# Fitting an antibody to an ABM domain-containing protein

How does an antibody grip a surface that mixes charges with oily patches? The site on this target, an ABM domain-containing protein from Actinomycetota, sets arginines, a lysine and a glutamate among nonpolar side chains and exposed backbone. Covering a charged group costs it some of its water, so the binder has to offer something in return.

All structures and effects here come from scoring predicted interfaces, and none has been checked by experiment.

Target sequence: MSESTAFRVMLRMQIKPGMEQDFERVWLEVGDSVTSHPANLGQWLSRSDEEGVYYIVSDWVSEPLFREFETSDRHLQHRQQLHPYRSGGSMTTMHVVAHLRGDGADVTHREWEAAR

Starting antibody Fv: VH: EVQLQESGPSLVKPSQTLSLTCSVTGDSVNSNEVSWIRKFPGNKLEYMGYIDEEGHAFYHPSLKSRISITRDTSKNQHYLQLSSVTTEDTATYYCANLDLAYWGEGTLVTVSA VL: DIVLTQSPATLSVTPGDSVSLSCRASQSVKNFLHWYQQKSHESPRLLIKYANTLESGIPSRFSGSGSGTDFTLSINSVETEDFGMYFCQQDRVFPLTFGGGTKLEIK

Folding the sequences together gives this model.
């Protein structure tokens, strides 16, 4: 498959008890500030099996372009809006070295939920 | 389970920079993000700011021109610098985790000529 | 900034009494309101988080109630180790703010 030179950011976030739905809603409301950046390749919000833990995976064309976005005033303002919902977290970064597209890639989100 | 400990000089002269270190041990998730709080004479608490998991600091607007919060993740240490201090900066300074569940012991800093 | 107003400023009680401490916010903080105890020469100790959730290791004689702008910390049957300062704190809106405190003292 074609090269995968994406820079991947994974955030682990602990969300305060009872704030999960509000956090998901706010994350979605501000999410296009991230995905509208021309270097953003997409991002995902996932609930963990660990209570109150979420993972955000965000893929970028390159590390320098992510770092420029990361320090922007707009991004910093939006992170302050998430502060009330969070009790902790960490960031891990990685360089994607390969991607294999699966046969299920053409299935819509709702079809995956129904097929379970 | 996080333990935090402030350290630094207890006496600073006016116009100098107050510099404090917060050493953190224990749960690594809670050690990445630290808040700084001070308590003035008369029991008034002021939240000064925090550093987030990406390493960005966020400051109380009244301190923004004089404050710096940084960290060294390899040492599990966080640093507070407050420049151009006056006697009104005399307070007990605390570091705490992000949601203020765990606090250091606090260190009294007196600003006096 | 959200102003948190605590009342009374001082509350004098006899051990065994039950008491309520008030915290009022200048605008809604939803349930993002927390209560701390600070005794002489000690660091603040978290008692109640999210208005009404007891922190692990805190005696059950402490409880919290309220939402929005009006909050109450209750201590059922005050013990001698409970005397000291009590602060409310909000973290809905940055910067985080604290109330001015209520001093609980022996009558």
């Amino acid at each position: 498959m074609s090269e995968s030179t994406a820079f991947r950011v994974m955030l682990r976030m602990q969300i305060k008890p009872g704030m999960e739905q509000d956090f998901e809603r706010v994350w979605l409301e501000v999410g296009d500030s991230v995905t509208s950046h021309p270097a953003n390749l997409g991002q995902w919000l996932s609930r963990s099996d660990e209570e109150g833990v979420y993972y955000i995976v965000s893929d970028w064309v390159s590390e320098p372009l992510f770092r420029e976005f990361e320090t922007s005033d707009r991004h910093l303002q939006h992170r302050q809006q998430l502060h009330p919902y969070r009790s902790g977290g960490s960031m891990t970064t990685m360089h994607v070295v390969a991607h294999l597209r699966g046969d299920g890639a053409d299935v819509t989100h709702r079809e995956w939920e129904a097929a379970r | 389970e996080v333990q935090l400990q402030e350290s630094g000089p207890s006496l600073v002269k006016p116009s100098q920079t107050l510099s404090l270190t917060c050493s953190v041990t224990g749960d690594s998730v809670n050690s990445n993000e630290v808040s700084w709080i001070r308590k003035f004479p008369g029991n008034k608490l002021e939240y000064m700011g925090y550093i987030d998991e990406e390493g960005h600091a966020f400051y109380h607007p009244s301190l923004k021109s004089r404050i710096s919060i940084t960290r060294d993740t390899s040492k599990n240490q966080h640093y507070l610098q407050l420049s151009s201090v006056t006697t009104e900066d005399t307070a007990t300074y605390y570091c705490a985790n992000l949601d203020l569940a765990y606090w250091g012991e606090g260190t009294l800093v007196t600003v006096s000529a | 900034d959200i102003v948190l107003t605590q009342s009374p400023a001082t509350l004098s009680v006899t051990p065994g009494d039950s008491v309520s401490l008030s915290c009022r916010a200048s605008q809604s903080v939803k349930n993002f309101l927390h209560w701390y105890q600070q005794k002489s020469h000690e660091s603040p100790r978290l008692l109640i988080k999210y208005a009404n959730t007891l922190e692990s290791g805190i005696p059950s004689r402490f409880s919290g109630s309220g939402s929005g702008t009006d909050f109450t910390l209750s201590i059922n049957s005050v013990e001698t180790e409970d005397f000291g300062m009590y602060f409310c704190q909000q973290d809905r809106v940055f910067p985080l703010t604290f109330g001015g405190g209520t001093k609980l003292e022996i009558k």

Residues are numbered sequentially along each chain, without an antibody numbering scheme. At the start, heavy E33, D52, E53 and E54 form salt bridges with one or both of target R79 and R86. Light F32 rests on target M19 and Y85, and light D91 pairs with target K16. Each mutant is built on, and compared with, the best design so far, called the incumbent.

## Heavy A57T

Heavy A57T, in CDR-H2, is disfavored by the calculation. The alanine has no steady target contact, and the mutant yields no reliable pose, so the contacts offer no explanation. The starting design remains the incumbent.

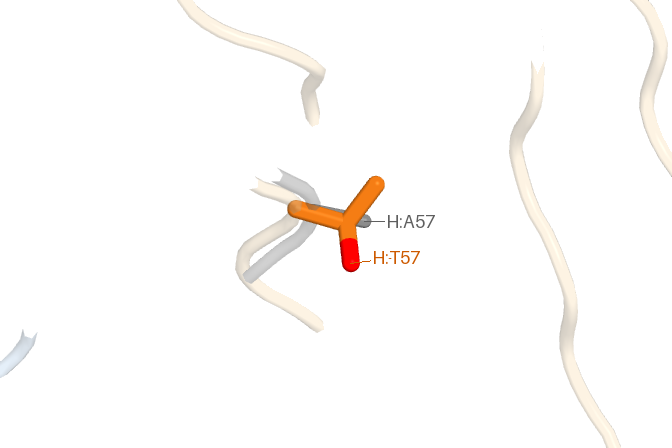
Heavy A57T has no target residue near enough to draw; close-ups show the old side chain in gray, the new in orange and target residues in blue. These views use one predicted model apiece and draw its polar contacts as dashes; the discussion ignores those that don't recur across predictions.

## Light R92I

The predicted effect of light R92I, in CDR-L3, is positive, and the swap is kept. Arginine only grazes target P84, while isoleucine brushes K16, M19 and P84. An uncharged, oily side chain probably suits methionine and proline better, and it removes a positive charge near the target's lysine.

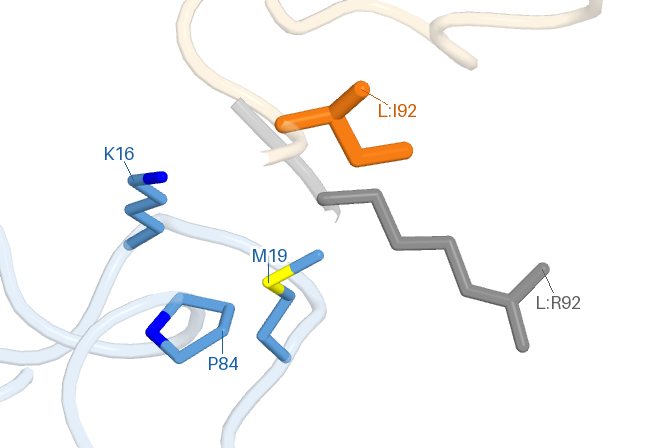
Light R92I with target K16, M19 and P84.

## Heavy L100K

Heavy L100K, in CDR-H3, is computed to be favorable and joins the incumbent. Neither side chain touches the target steadily. Elsewhere, heavy N30 gains contacts along target M91 to T93, including a backbone-to-backbone hydrogen bond, while heavy E33, H56 and L98 each lose a contact. The benefit appears indirect.

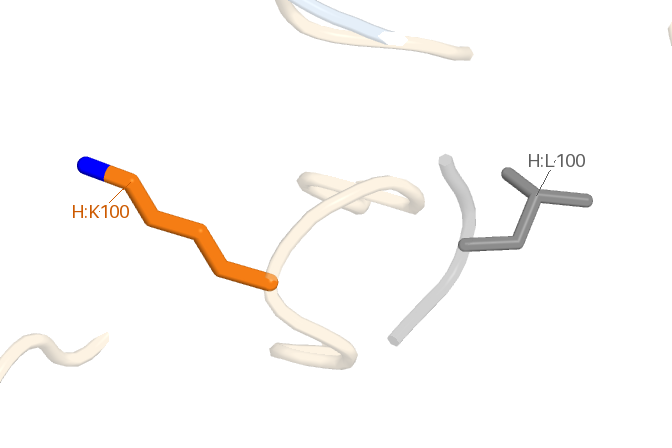
Heavy L100K, with the old binder laid onto the new pose and no target residue in range.

## Heavy E33L and D52A, light D91K and I92V

Heavy E33L and D52A with light D91K and I92V are strongly disfavored and discarded. In the incumbent, E33 in CDR-H1 pairs with target R86, D52 in CDR-H2 pairs with target R79, and both CDR-L3 residues hydrogen-bond to target K16 through their backbones. No dependable pose remains. Removing two salt bridges and placing a lysine near K16 are plausible causes, but their shares cannot be separated.

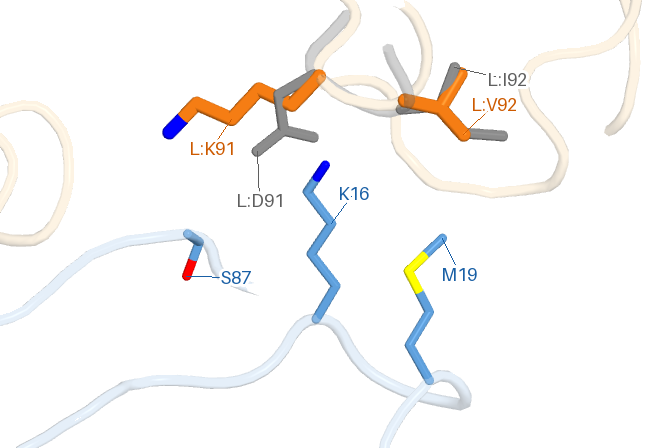
Light D91K and I92V, laid onto the earlier design's pose, with target K16, M19 and S87.

## Heavy A57T on the current incumbent

Here heavy A57T is inferior by the score and is dropped. Like alanine, threonine makes no steady target contact. Its neighbors lose packing, heavy E54 against target H75 and heavy F58 against target L76 and Q80, so the branched side chain may disturb the loop.

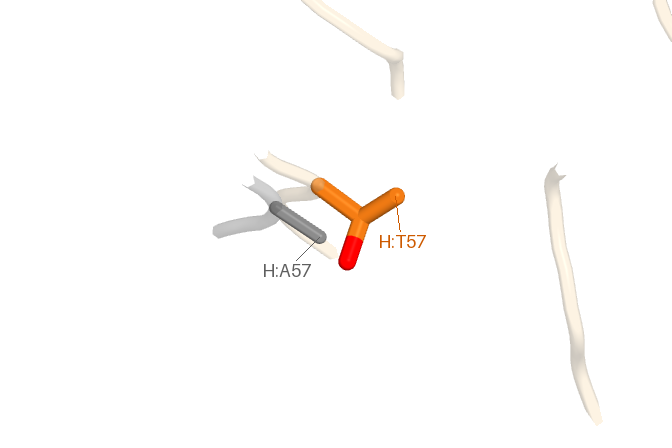
Heavy A57T, with no target residue close enough to show.

## Heavy E54I, H56Y and A57T, light N31K

The calculation favors heavy E54I, H56Y and A57T with light N31K, and all four are carried forward.

The pose shifts. In CDR-H2, E54 has a salt bridge to target R79 but also lies near target E70, a like charge. Isoleucine instead packs on target S90 and M91. Histidine at heavy 56 hydrogen-bonds to target H75 and the E70 backbone, whereas tyrosine bonds to E70 and lies against E70, H75 and R79. Heavy T57 grazes target L76, and light 31 in CDR-L1 stays out of contact. Heavy E33 gains a bond to target H83, and heavy N30 loses its contacts.

Relieving repulsion while adding an aromatic hydrogen-bond donor could explain the gain, though no swap can be credited alone.

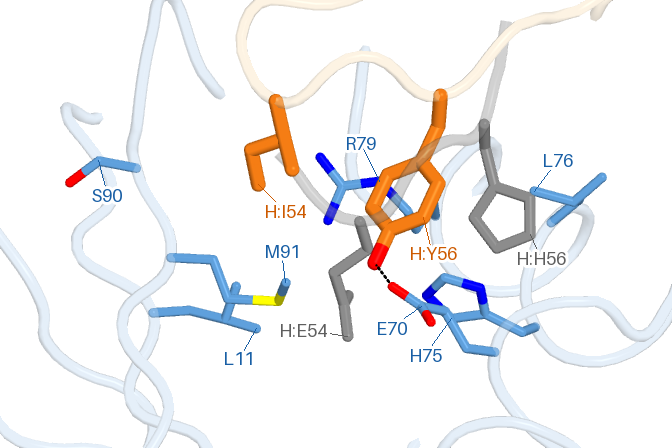
Heavy H56Y and E54I with target L11, E70, H75, L76, R79, S90 and M91.

## Light I92L

Light I92L is neutral by the score, so isoleucine stays. Both isomers pack on target P84, suggesting that this spot accepts a nonpolar side chain of this size with either branching.

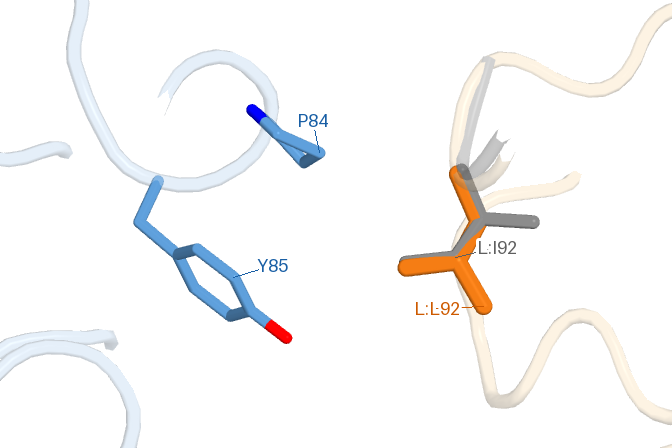
Light I92L beside target P84 and Y85.

## Heavy A101D

For heavy A101D, in CDR-H3, the predicted effect is negative, and alanine is retained. Neither residue has a steady target contact, yet the pose shifts. Heavy V29 and N30 engage target S90 to T92, while heavy E33 leaves target H83 and heavy E53 stops packing on target G88. The contacts do not reveal how the aspartate causes this.

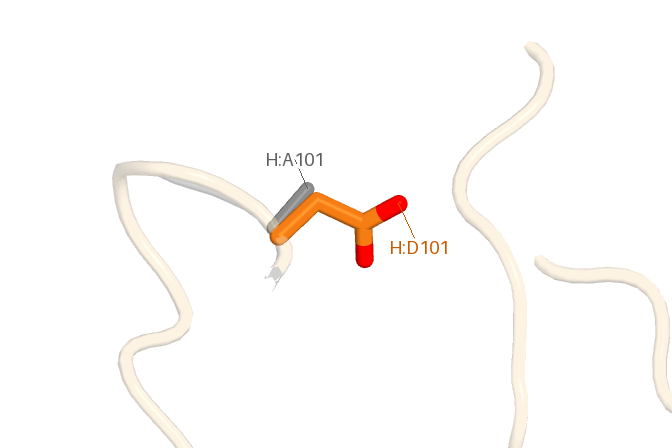
Heavy A101D, with the old binder laid onto the new pose and no target residue nearby.

## Heavy S31H, E53Y and D99Q, light F94T

Heavy S31H, E53Y and D99Q with light F94T are computed to be highly unfavorable, and none is kept. S31 in CDR-H1 has no steady contact, but E53 in CDR-H2 pairs with target R86 and lies along G88 and G89. D99 in CDR-H3 pairs with target K16, and F94 in CDR-L3 packs on target Q80. The mutant cannot be placed with confidence, perhaps because it gives up charge pairing and aromatic packing together.

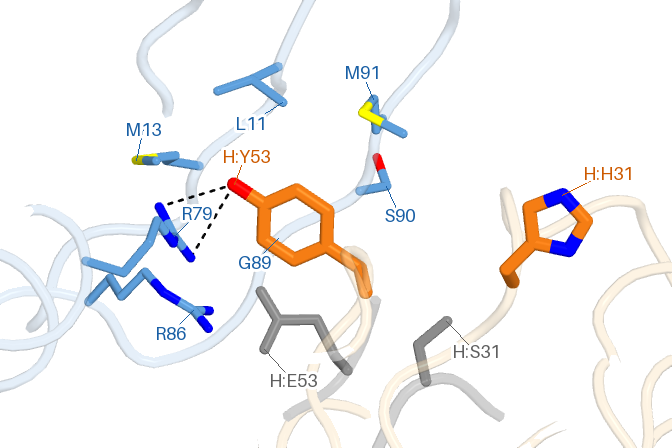
Heavy E53Y and S31H with target L11, M13, R79, R86, G89, S90 and M91.

## Heavy S31I, E53N and Y56F, light I92T

Heavy S31I, E53N and Y56F with light I92T are far inferior by the score and are set aside. Again there is no reliable pose. Asparagine lacks the charge that pairs with target R86, phenylalanine cannot hydrogen-bond to target E70, and threonine offers target P84 less nonpolar surface. Any of these might matter, as might the swap at the noncontacting heavy S31.

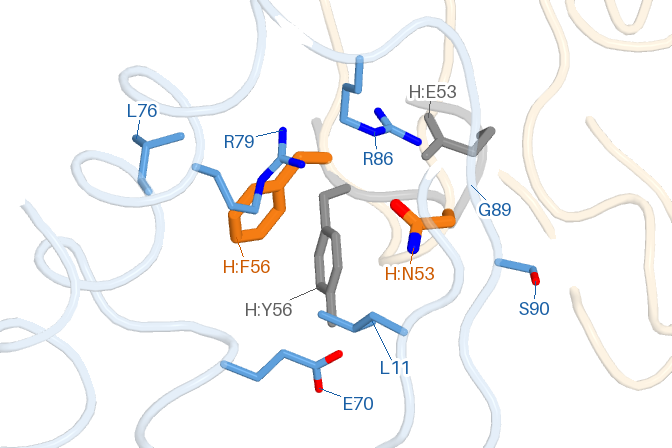
Heavy E53N and Y56F with target L11, E70, L76, R79, R86, G89 and S90.

## Heavy N30S and F58A

Heavy N30S with F58A is superior by the score and becomes the incumbent. Position 30 in CDR-H1 has no steady contact before or after. In CDR-H2, F58 packs on target L76, R79 and Q80, while alanine only skims L76 and Q80.

Target R79 changes partners, losing its salt bridge with heavy D52 and gaining hydrogen bonds with heavy Y50 and the heavy T57 backbone. Removing the ring may make room for this arrangement, although the two swaps are not tested apart.

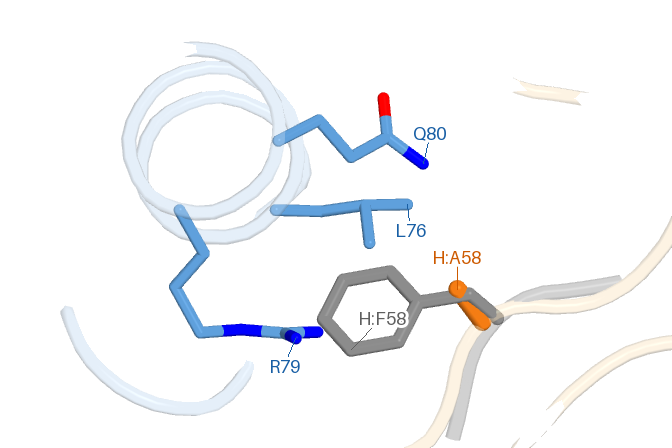
Heavy F58A facing target L76, R79 and Q80.

## Heavy Y56F

On its own, heavy Y56F has a large negative predicted effect, and tyrosine stays. The hydrogen bond to target E70 disappears, and the ring leaves E70 and H75 to lie against L76, R79, Q80 and H83. The two side chains differ only by a hydroxyl, which therefore seems to hold the ring in place.

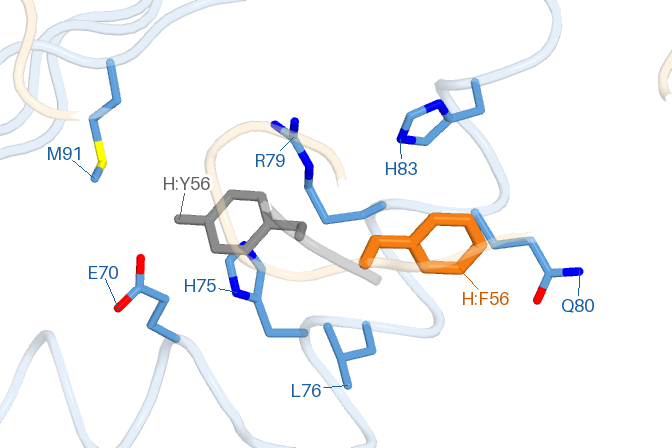
Heavy Y56F among target E70, H75, L76, R79, Q80, H83 and M91.

## Heavy T57I, light F32W

The calculation disfavors heavy T57I with light F32W, leaving the incumbent unchanged. Isoleucine keeps the backbone bond to target R79. In CDR-L1, tryptophan keeps phenylalanine's packing on target M19 and Y85 but loses P84. Light I92 also loses target P84, and heavy Y50 loses its bond to R79. The larger ring may fit poorly, but either swap could be responsible.

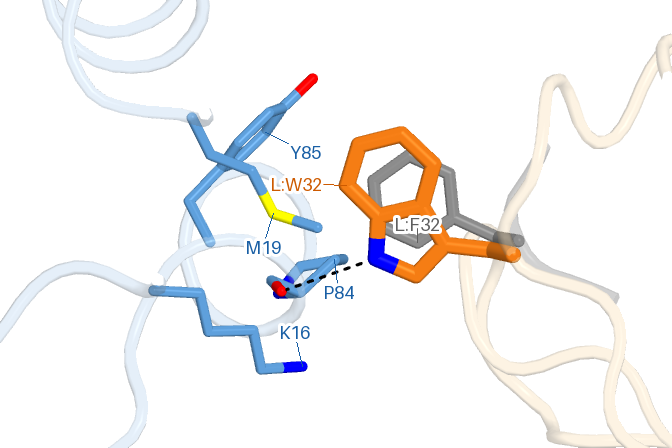
Light F32W with target K16, M19, P84 and Y85.

## Heavy D99Q

Heavy D99Q makes little computed difference and is not adopted. The salt bridge to target K16 gives way to a hydrogen bond with the target R86 backbone and packing on S87. The new contacts apparently compensate, so this position need not be charged.

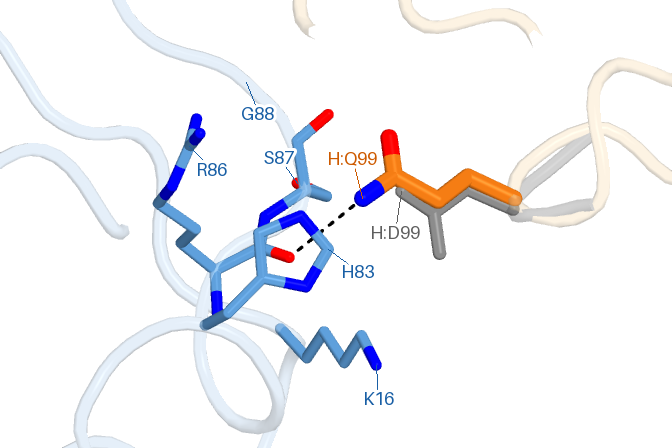
Heavy D99Q with target K16, H83, R86, S87 and G88.

## Heavy Y50L and Y56S

Heavy Y50L with Y56S, both in CDR-H2, is heavily disfavored by the calculation and is rejected. The pose is different. Y50 bonds to target R79 and packs on H83, whereas leucine hardly reaches H83. Serine at 56 bonds to the target L76 backbone in place of E70. A hydroxyl evidently may not be enough without the ring's reach, though the swap at 50 clouds that reading.

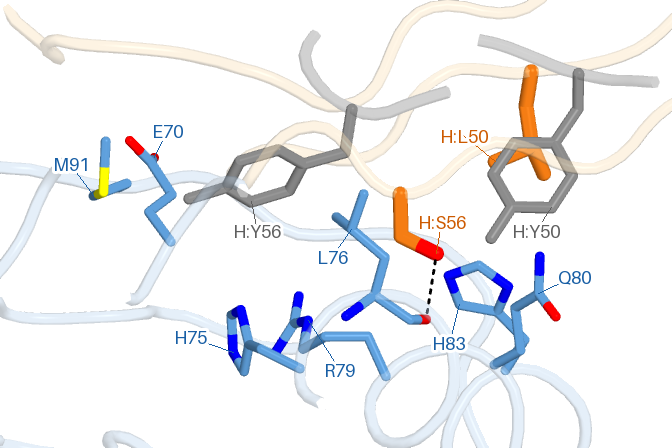
Heavy Y56S and Y50L with target E70, H75, L76, R79, Q80, H83 and M91.

## Heavy Y50F, light K30Y, F32G and Y50G

Heavy Y50F with light K30Y, F32G and Y50G is computed to be very unfavorable, so the incumbent stands. In a changed pose, heavy F50 still packs on target H83 but lacks the bond to R79. The glycines give up light F32's packing on target M19, P84 and Y85, and the contacts of light Y50, in CDR-L2, with target K16 and M19. Light K30Y, in CDR-L1, removes a like charge near target R25 and makes no steady contact. The lost rings probably outweigh any such relief.

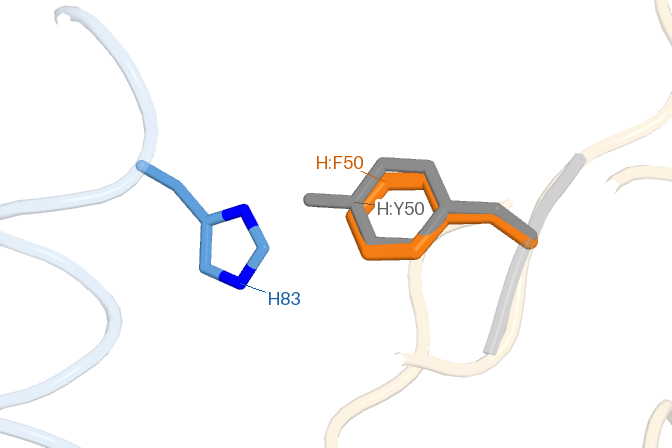
Heavy Y50F beside target H83, with the old binder laid onto the new pose.

## Light F94L

Light F94L is inferior by the score, and phenylalanine is kept. Both side chains pack on target Q80. Light D91 gains a salt bridge to target K16, but heavy Y50 loses its bond to target R79 and light I92 leaves target P84. The ring may help to position its neighbors.

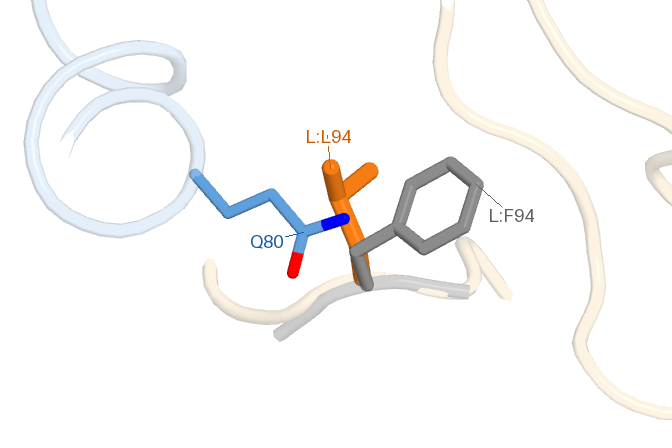
Light F94L against target Q80.

## What this target wants from a binder

The best design carries heavy N30S, E54I, H56Y, A57T, F58A and L100K, with light N31K and R92I. It is far superior to the start by the score, and its predicted interface is confident.

Final sequences: VH: EVQLQESGPSLVKPSQTLSLTCSVTGDSVSSNEVSWIRKFPGNKLEYMGYIDEIGYTAYHPSLKSRISITRDTSKNQHYLQLSSVTTEDTATYYCANLDKAYWGEGTLVTVSA VL: DIVLTQSPATLSVTPGDSVSLSCRASQSVKKFLHWYQQKSHESPRLLIKYANTLESGIPSRFSGSGSGTDFTLSINSVETEDFGMYFCQQDIVFPLTFGGGTKLEIK

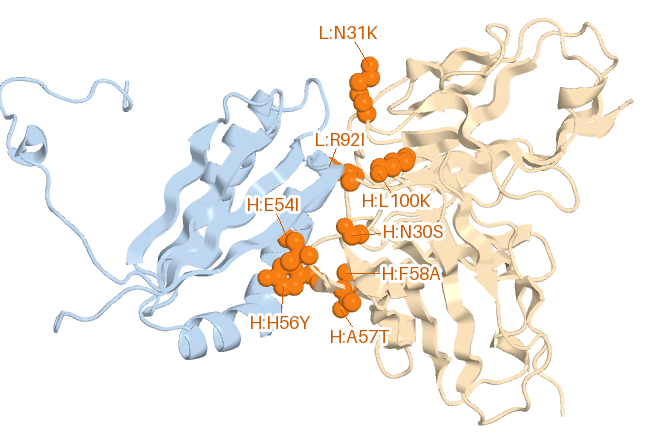
The whole final complex, with the target in pale blue, the binder in pale orange and side chains that differ from the start as orange spheres.

The predictions favor a heavy CDR-H2 that combines tyrosines with acids. The clearest case is heavy Y56, whose hydroxyl reaches target E70. Heavy Y50 bonds to target R79 and packs on H83, heavy E33 bonds to H83, and heavy D52 and E53 pair with target R86. Nonpolar heavy I54, heavy T57 and a small residue at heavy 58 are supported only in combination with other swaps. Heavy 99 accepts aspartate or glutamine, and lysine at heavy 100 seems to help indirectly.

On the light chain, the predictions favor isoleucine or leucine at 92 against target P84, and phenylalanine at 94 against Q80. Grouped swaps also argue for keeping light F32 and Y50 over the target patch of K16, M19, P84 and Y85.

The changes to avoid, by these calculations, are removing the heavy Y56 hydroxyl, stripping several acids or contacting rings at once, arginine at light 92 and aspartate at heavy 101. Context matters too, since heavy A57T is disfavored alone yet belongs to a favored combination.